User: The target is haloacid dehalogenase from Candidatus Saccharibacteria: MRRLRIAVDVDDVLAENAAGVVAFSNQRWGTNLTVDDYDEHWAKMWQVDNAEVERRTAEIVSASLSAGYGHIGGALEVLEHLAQHHHLMIATSRCLQVKGDTIAWIDEHFPGIFASTAVYFSGIWDELTNDSHRATKAELMTQINADVLIDDQLKHCQAVAAHGRNALLFGDYAWNQAATLPAGVVRCTNWYEVEVAIERLASDEPA

The starting antibody Fv is: VH: QVQLVQSGAEVKKPGASVKVSCKASGYTFTDYDIHWVRQAPGQGLEWMGYIITDTGKAKYNEKFRGKATMTSDTSASTAYMELSSLRSDDTAVYYCARIEFPKIGFAYWGQGTTVTVSS VL: DIVMTQSPSTLSASVGDRVTITCKASQDIRDDVAWYQQKPGKAPKLLISDATSLQSGVPSRFSGSGSGTEFTLTISSLQPDDFATYFCQQYLSYPSTFGQGTKLEIK

Model: All structures and binding changes here are computed predictions, unconfirmed by measurement.

User: Numbering each chain sequentially, VL Tyr91 rests against target Arg3. Does Tyr91Pro give better affinity than the starting template has?

Model: No, predicted affinity is far poorer. The mutant has no reliable pose, so its contacts are unknown. Proline removes the aromatic ring and may also distort CDR-L3.

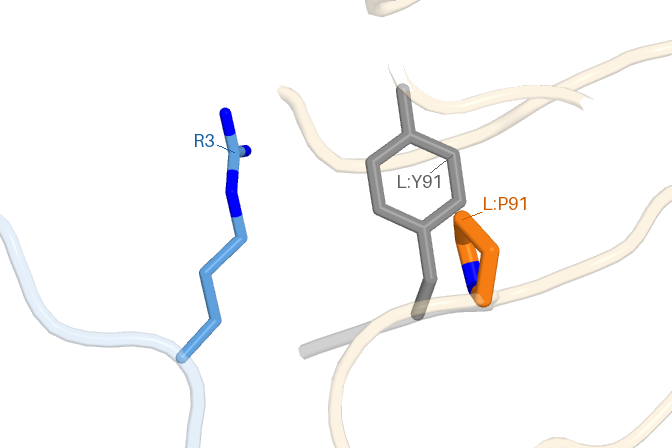
VL Tyr91Pro is overlaid on the template's pose near target Arg3, with the old side chain gray, the new one orange and the target blue. In every panel, a dashed line is a polar contact in that particular model; a bond that most other predictions lack is treated as absent in the text.

User: VL Tyr94 touches target Met1 and His85, hydrogen-bonding to His85 and, backbone to backbone, to Met1. Suppose Tyr94Phe is present. Does the Fv become a poorer binder?

Model: Yes, a far poorer one in the prediction, with no dependable placement on the target. Only a hydroxyl is removed, but that does not establish that its hydrogen bond is essential.

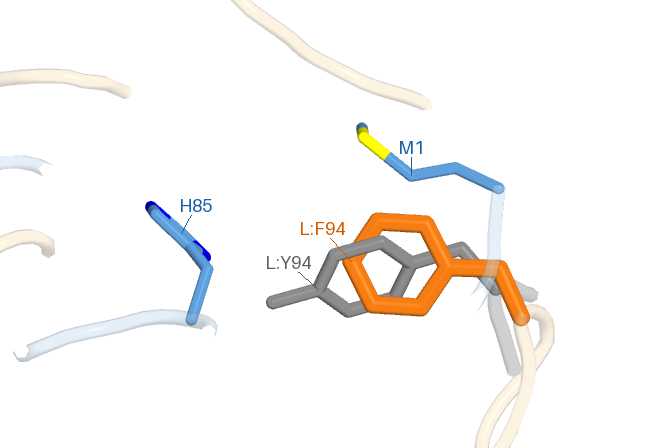
VL Tyr94Phe is shown with target Met1 and His85.

User: VH Phe101, in CDR-H3, contacts target Ala83, Gly112 and Ile113. Is Phe101Ile better, worse or a tie?

Model: Better, by a large predicted margin, and it becomes the template. Isoleucine keeps Ala83 and trades the other contacts for target Gln84. VH Tyr32 also reaches Gln84, and VH Pro102 meets target Ala115. The smaller side chain probably lets the loops settle against the helix carrying Gln84.

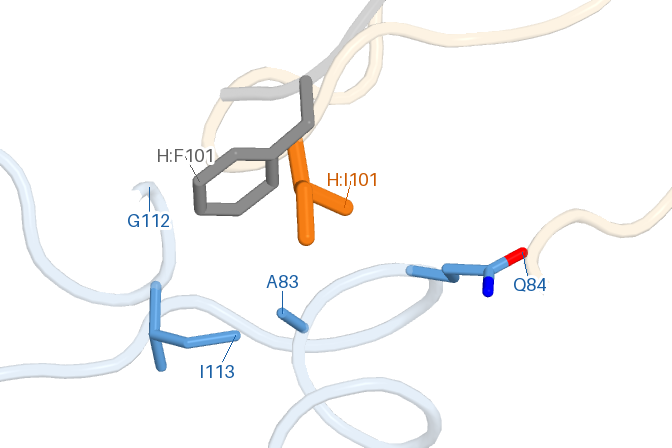
VH Phe101Ile is shown with target Ala83, Gln84, Gly112 and Ile113.

User: VH Asp54, in CDR-H2, only grazes target His81. Does Asp54Arg improve on the template's affinity?

Model: Yes, predicted affinity is better, and the change is kept. Arginine lies against His81, hydrogen-bonds to it and forms a salt bridge with target Glu195. Its length and positive charge likely suit an acidic neighbor that aspartate would repel.

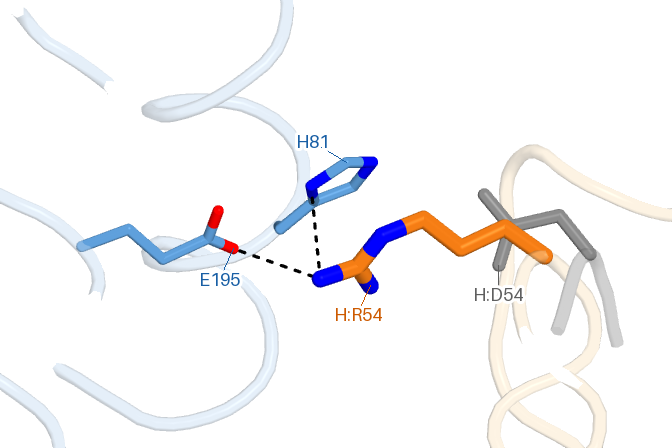
VH Asp54Arg is shown with target His81 and Glu195.

User: VL Leu92, in CDR-L3, touches target Arg2 and shares a backbone hydrogen bond with Arg3. Would Leu92Asn make a poorer binder?

Model: No, a better one is predicted, so Asn92 joins the template. The backbone bond stays, VL Ser93 takes over the Arg2 contact, and VL Tyr94 gains packing against target His85, while VH Ile104 leaves Arg3. A polar side chain may suit this charged stretch better than leucine.

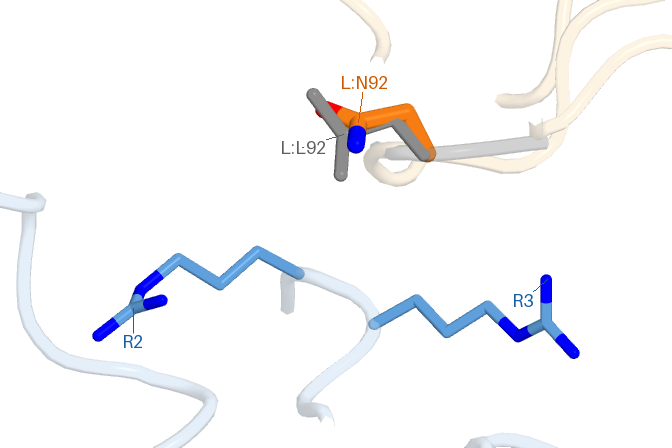
VL Leu92Asn is shown with target Arg2 and Arg3.

User: VL Arg30, in CDR-L1, forms a salt bridge with target Asp147 and lies against target Arg5 despite their like charges. How does Arg30Gly rate: better, worse or tie?

Model: Far worse, by prediction. Glycine makes no lasting contact, and although VL Asp32 gains a hydrogen bond to target His87, VL Ser93 loses target Arg2. The salt bridge seems to outweigh any repulsion from Arg5.

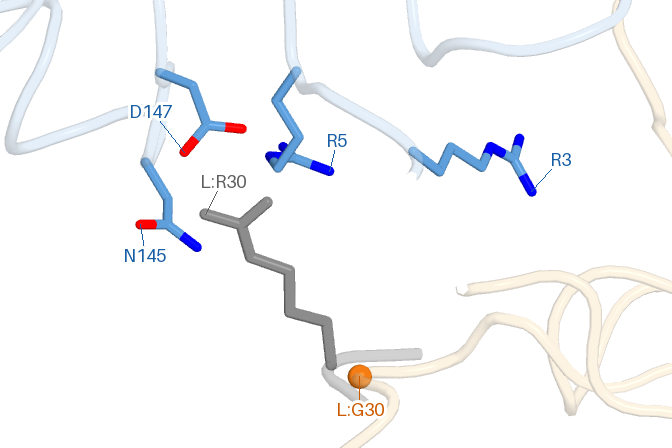
VL Arg30Gly is shown with target Arg3, Arg5, Asn145 and Asp147.

User: VH Tyr50, in CDR-H2, leans on target His85. Does Tyr50Leu give better affinity?

Model: No, computed affinity is about equal, and the template keeps tyrosine. Leucine only brushes His85, which suggests that close packing from this position adds little.

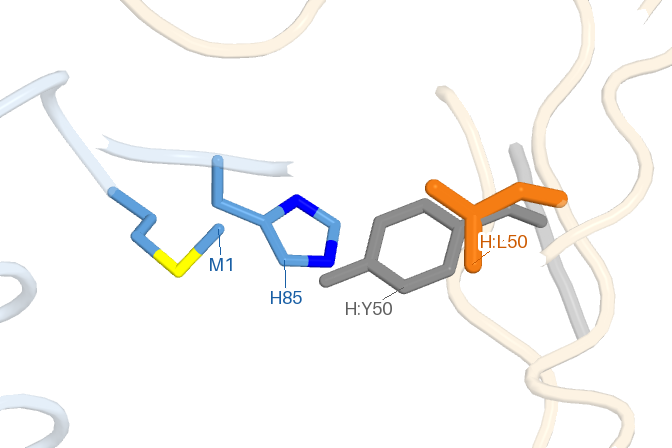
VH Tyr50Leu is shown with target Met1 and His85.

User: VH Ile99, in CDR-H3, sits against target Gln84. Suppose the Fv carries Ile99Phe. Is it a poorer binder?

Model: Yes, it is expected to be far poorer. No trustworthy pose emerges, so contacts cannot explain the loss, though the ring may be too bulky for this spot.

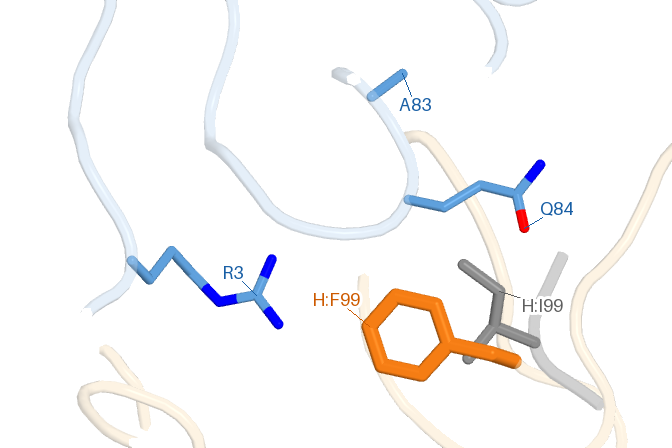
VH Ile99Phe is shown with target Arg3, Ala83 and Gln84.

User: VL Asp32, in CDR-L1, contacts target Arg3 and forms a salt bridge with it. Would you call Asp32Gln better, worse or a tie?

Model: Worse, with a large predicted loss. Glutamine only skims target Arg3 and Arg5, and VL Tyr94 loses its packing against target His85. The likely cause is that a neutral amide cannot replace the charge pair.

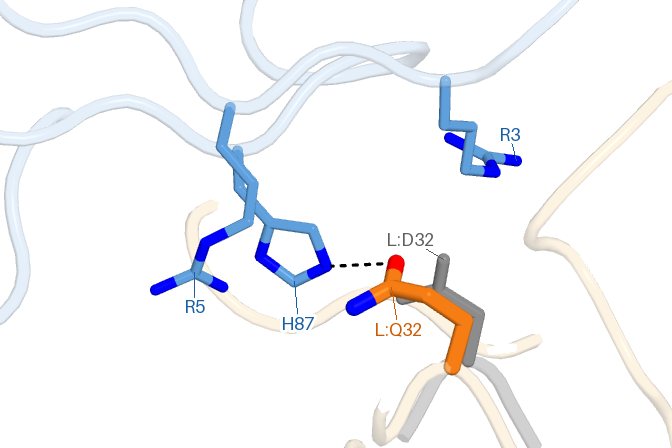
VL Asp32Gln is shown with target Arg3, Arg5 and His87.

User: VH Tyr32, in CDR-H1, touches target Gln84. Does Tyr32Arg bind more tightly than the template?

Model: No, modelled affinity is about equal, so the change is not kept. Arginine also touches Gln84, its long stem apparently standing in for the ring.

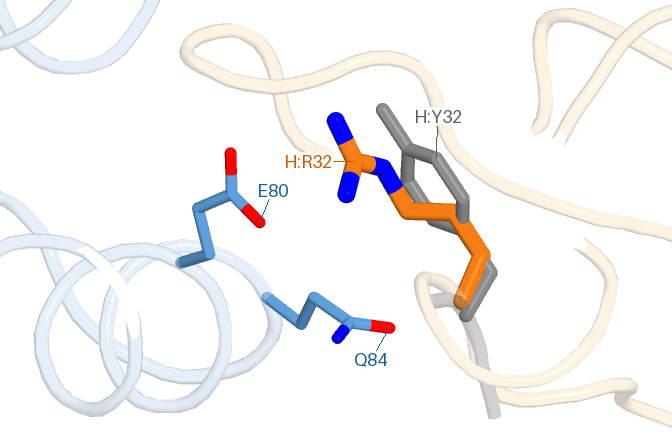
VH Tyr32Arg is shown with target Glu80 and Gln84.

User: VH Glu100, in CDR-H3, has no stable contact with the target. With Glu100Lys, would the Fv bind more poorly?

Model: No, it is predicted to bind about as well, and the template stands. Lysine also makes no consistent contact, which probably explains why reversing the charge matters so little.

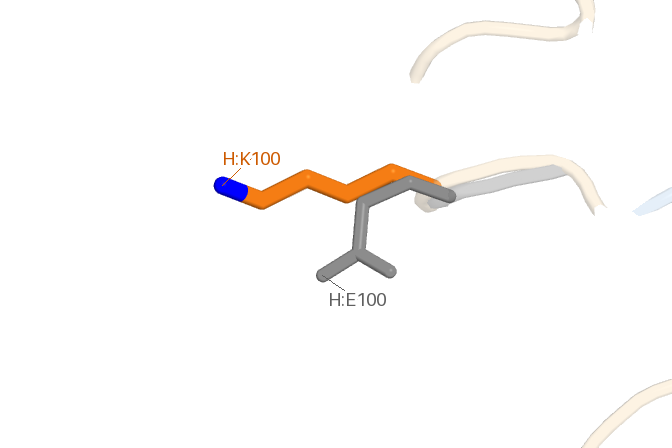
VH Glu100Lys is shown with no target residue near enough to draw.

User: Back at VL Asp32, the salt-bridge partner of target Arg3, is Asp32Tyr better, worse or a tie?

Model: Worse, in the prediction. Tyrosine touches target Arg3, Arg5 and His87 and hydrogen-bonds to the latter two. However, Arg3 loses its salt bridges to both this position and VL Asp50. The broader contact seems not to repay the lost charge pairing.

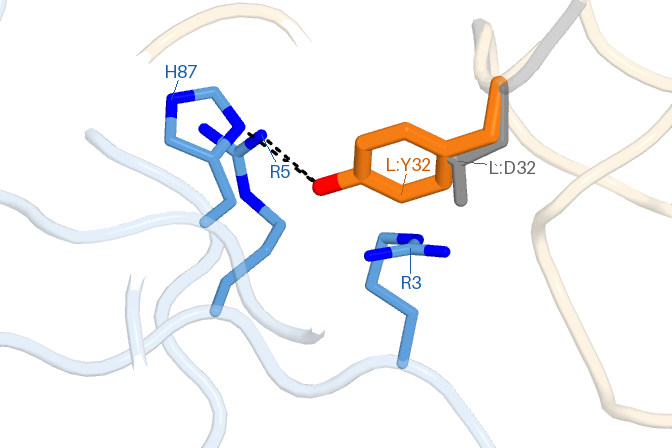
VL Asp32Tyr is shown with target Arg3, Arg5 and His87.

User: VL Ser93, in CDR-L3, rests on target Arg2. Does Ser93Tyr give better affinity?

Model: No, predicted affinity is about equal, and serine stays. Tyrosine keeps the Arg2 contact and VH Ile104 picks up target Arg3, but the ring finds no new partner, so it appears merely tolerated.

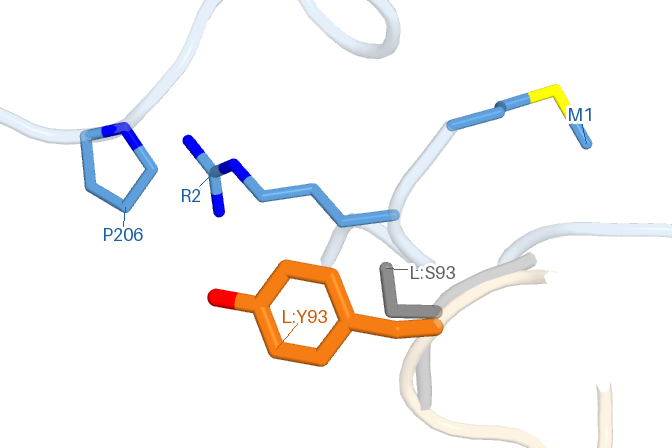
VL Ser93Tyr is shown with target Met1, Arg2 and Pro206.

User: VL Arg30 pairs with target Asp147 beside target Arg5. Suppose Arg30Trp is present. Is the mutant a poorer binder?

Model: Yes, it is computed to be far poorer. Tryptophan lies against target Arg5 and Asn145, but the Asp147 bridge disappears, as does the one between VL Asp50 and target Arg3. With glycine also faring badly, the positive charge probably matters more than bulk.

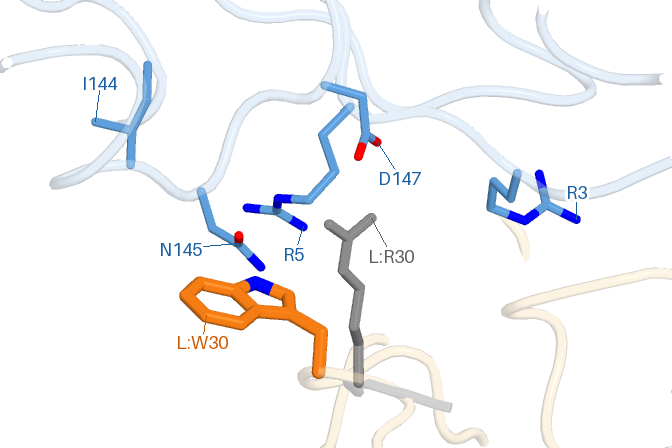
VL Arg30Trp is shown with target Arg3, Arg5, Ile144, Asn145 and Asp147.

User: VH Ile101 nestles against target Ala83 and Gln84. Which tag fits Ile101His: better, worse or tie?

Model: Worse, by a wide predicted margin. Histidine touches target Ala83 and Ile113 and hydrogen-bonds to the Gly112 backbone, while VH Arg54 gains a salt bridge to target Glu77. Like phenylalanine, though, it misses Gln84, suggesting that a branched aliphatic side chain fits better than a ring.

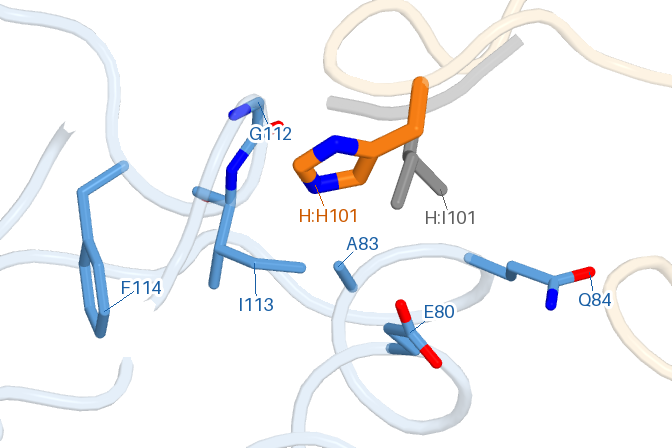
VH Ile101His is shown with target Glu80, Ala83, Gln84, Gly112, Ile113 and Phe114.

User: VL Tyr94 touches and hydrogen-bonds to target Met1 and His85. Does Tyr94Ser give better affinity than the template has?

Model: No, expected affinity is about equal, and tyrosine stays. Serine retains only the backbone bond to Met1, so neither the ring nor the His85 bond appears essential. The contacts leave phenylalanine's large loss here unexplained.

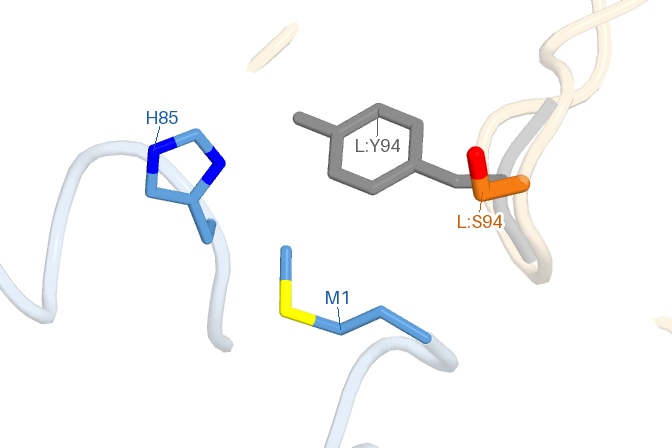
VL Tyr94Ser is shown with target Met1 and His85.

User: Which design ranks best overall?

Model: The template carrying VH Phe101Ile, VH Asp54Arg and VL Leu92Asn, which is predicted to bind far better than the start: VH: QVQLVQSGAEVKKPGASVKVSCKASGYTFTDYDIHWVRQAPGQGLEWMGYIITRTGKAKYNEKFRGKATMTSDTSASTAYMELSSLRSDDTAVYYCARIEIPKIGFAYWGQGTTVTVSS VL: DIVMTQSPSTLSASVGDRVTITCKASQDIRDDVAWYQQKPGKAPKLLISDATSLQSGVPSRFSGSGSGTEFTLTISSLQPDDFATYFCQQYNSYPSTFGQGTKLEIK

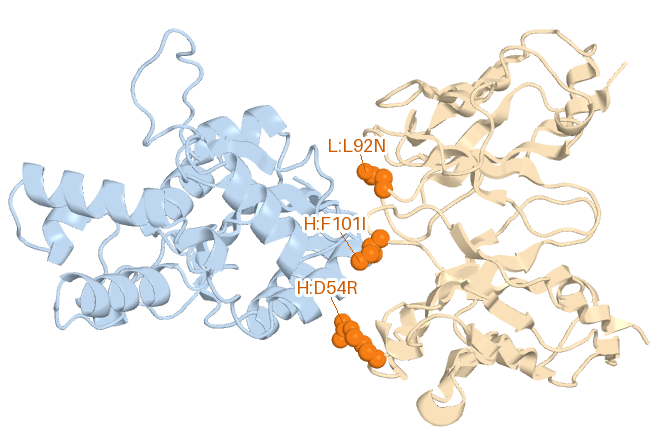
The final complex is shown with the target pale blue, the Fv pale orange and the changed side chains as orange spheres.

User: What does this target want from a binder?

Model: On VH, the predictions favor compact hydrophobic side chains, Ile99 and Ile101, against the target helix around Gln84, and a long, positive Arg54 reaching target His81 and Glu195. On VL, they favor charge pairing, with Asp32 and Asp50 at target Arg3 and Arg30 at target Asp147. They also prefer polar Asn92 to leucine, in a loop whose backbone holds the target's N-terminus.

They argue against rings at VH 99 and 101, neutral replacements at VL 30 and 32, proline at VL 91 and phenylalanine at VL 94. The changes tried at VH 32, 50 and 100 and VL 93 make little predicted difference.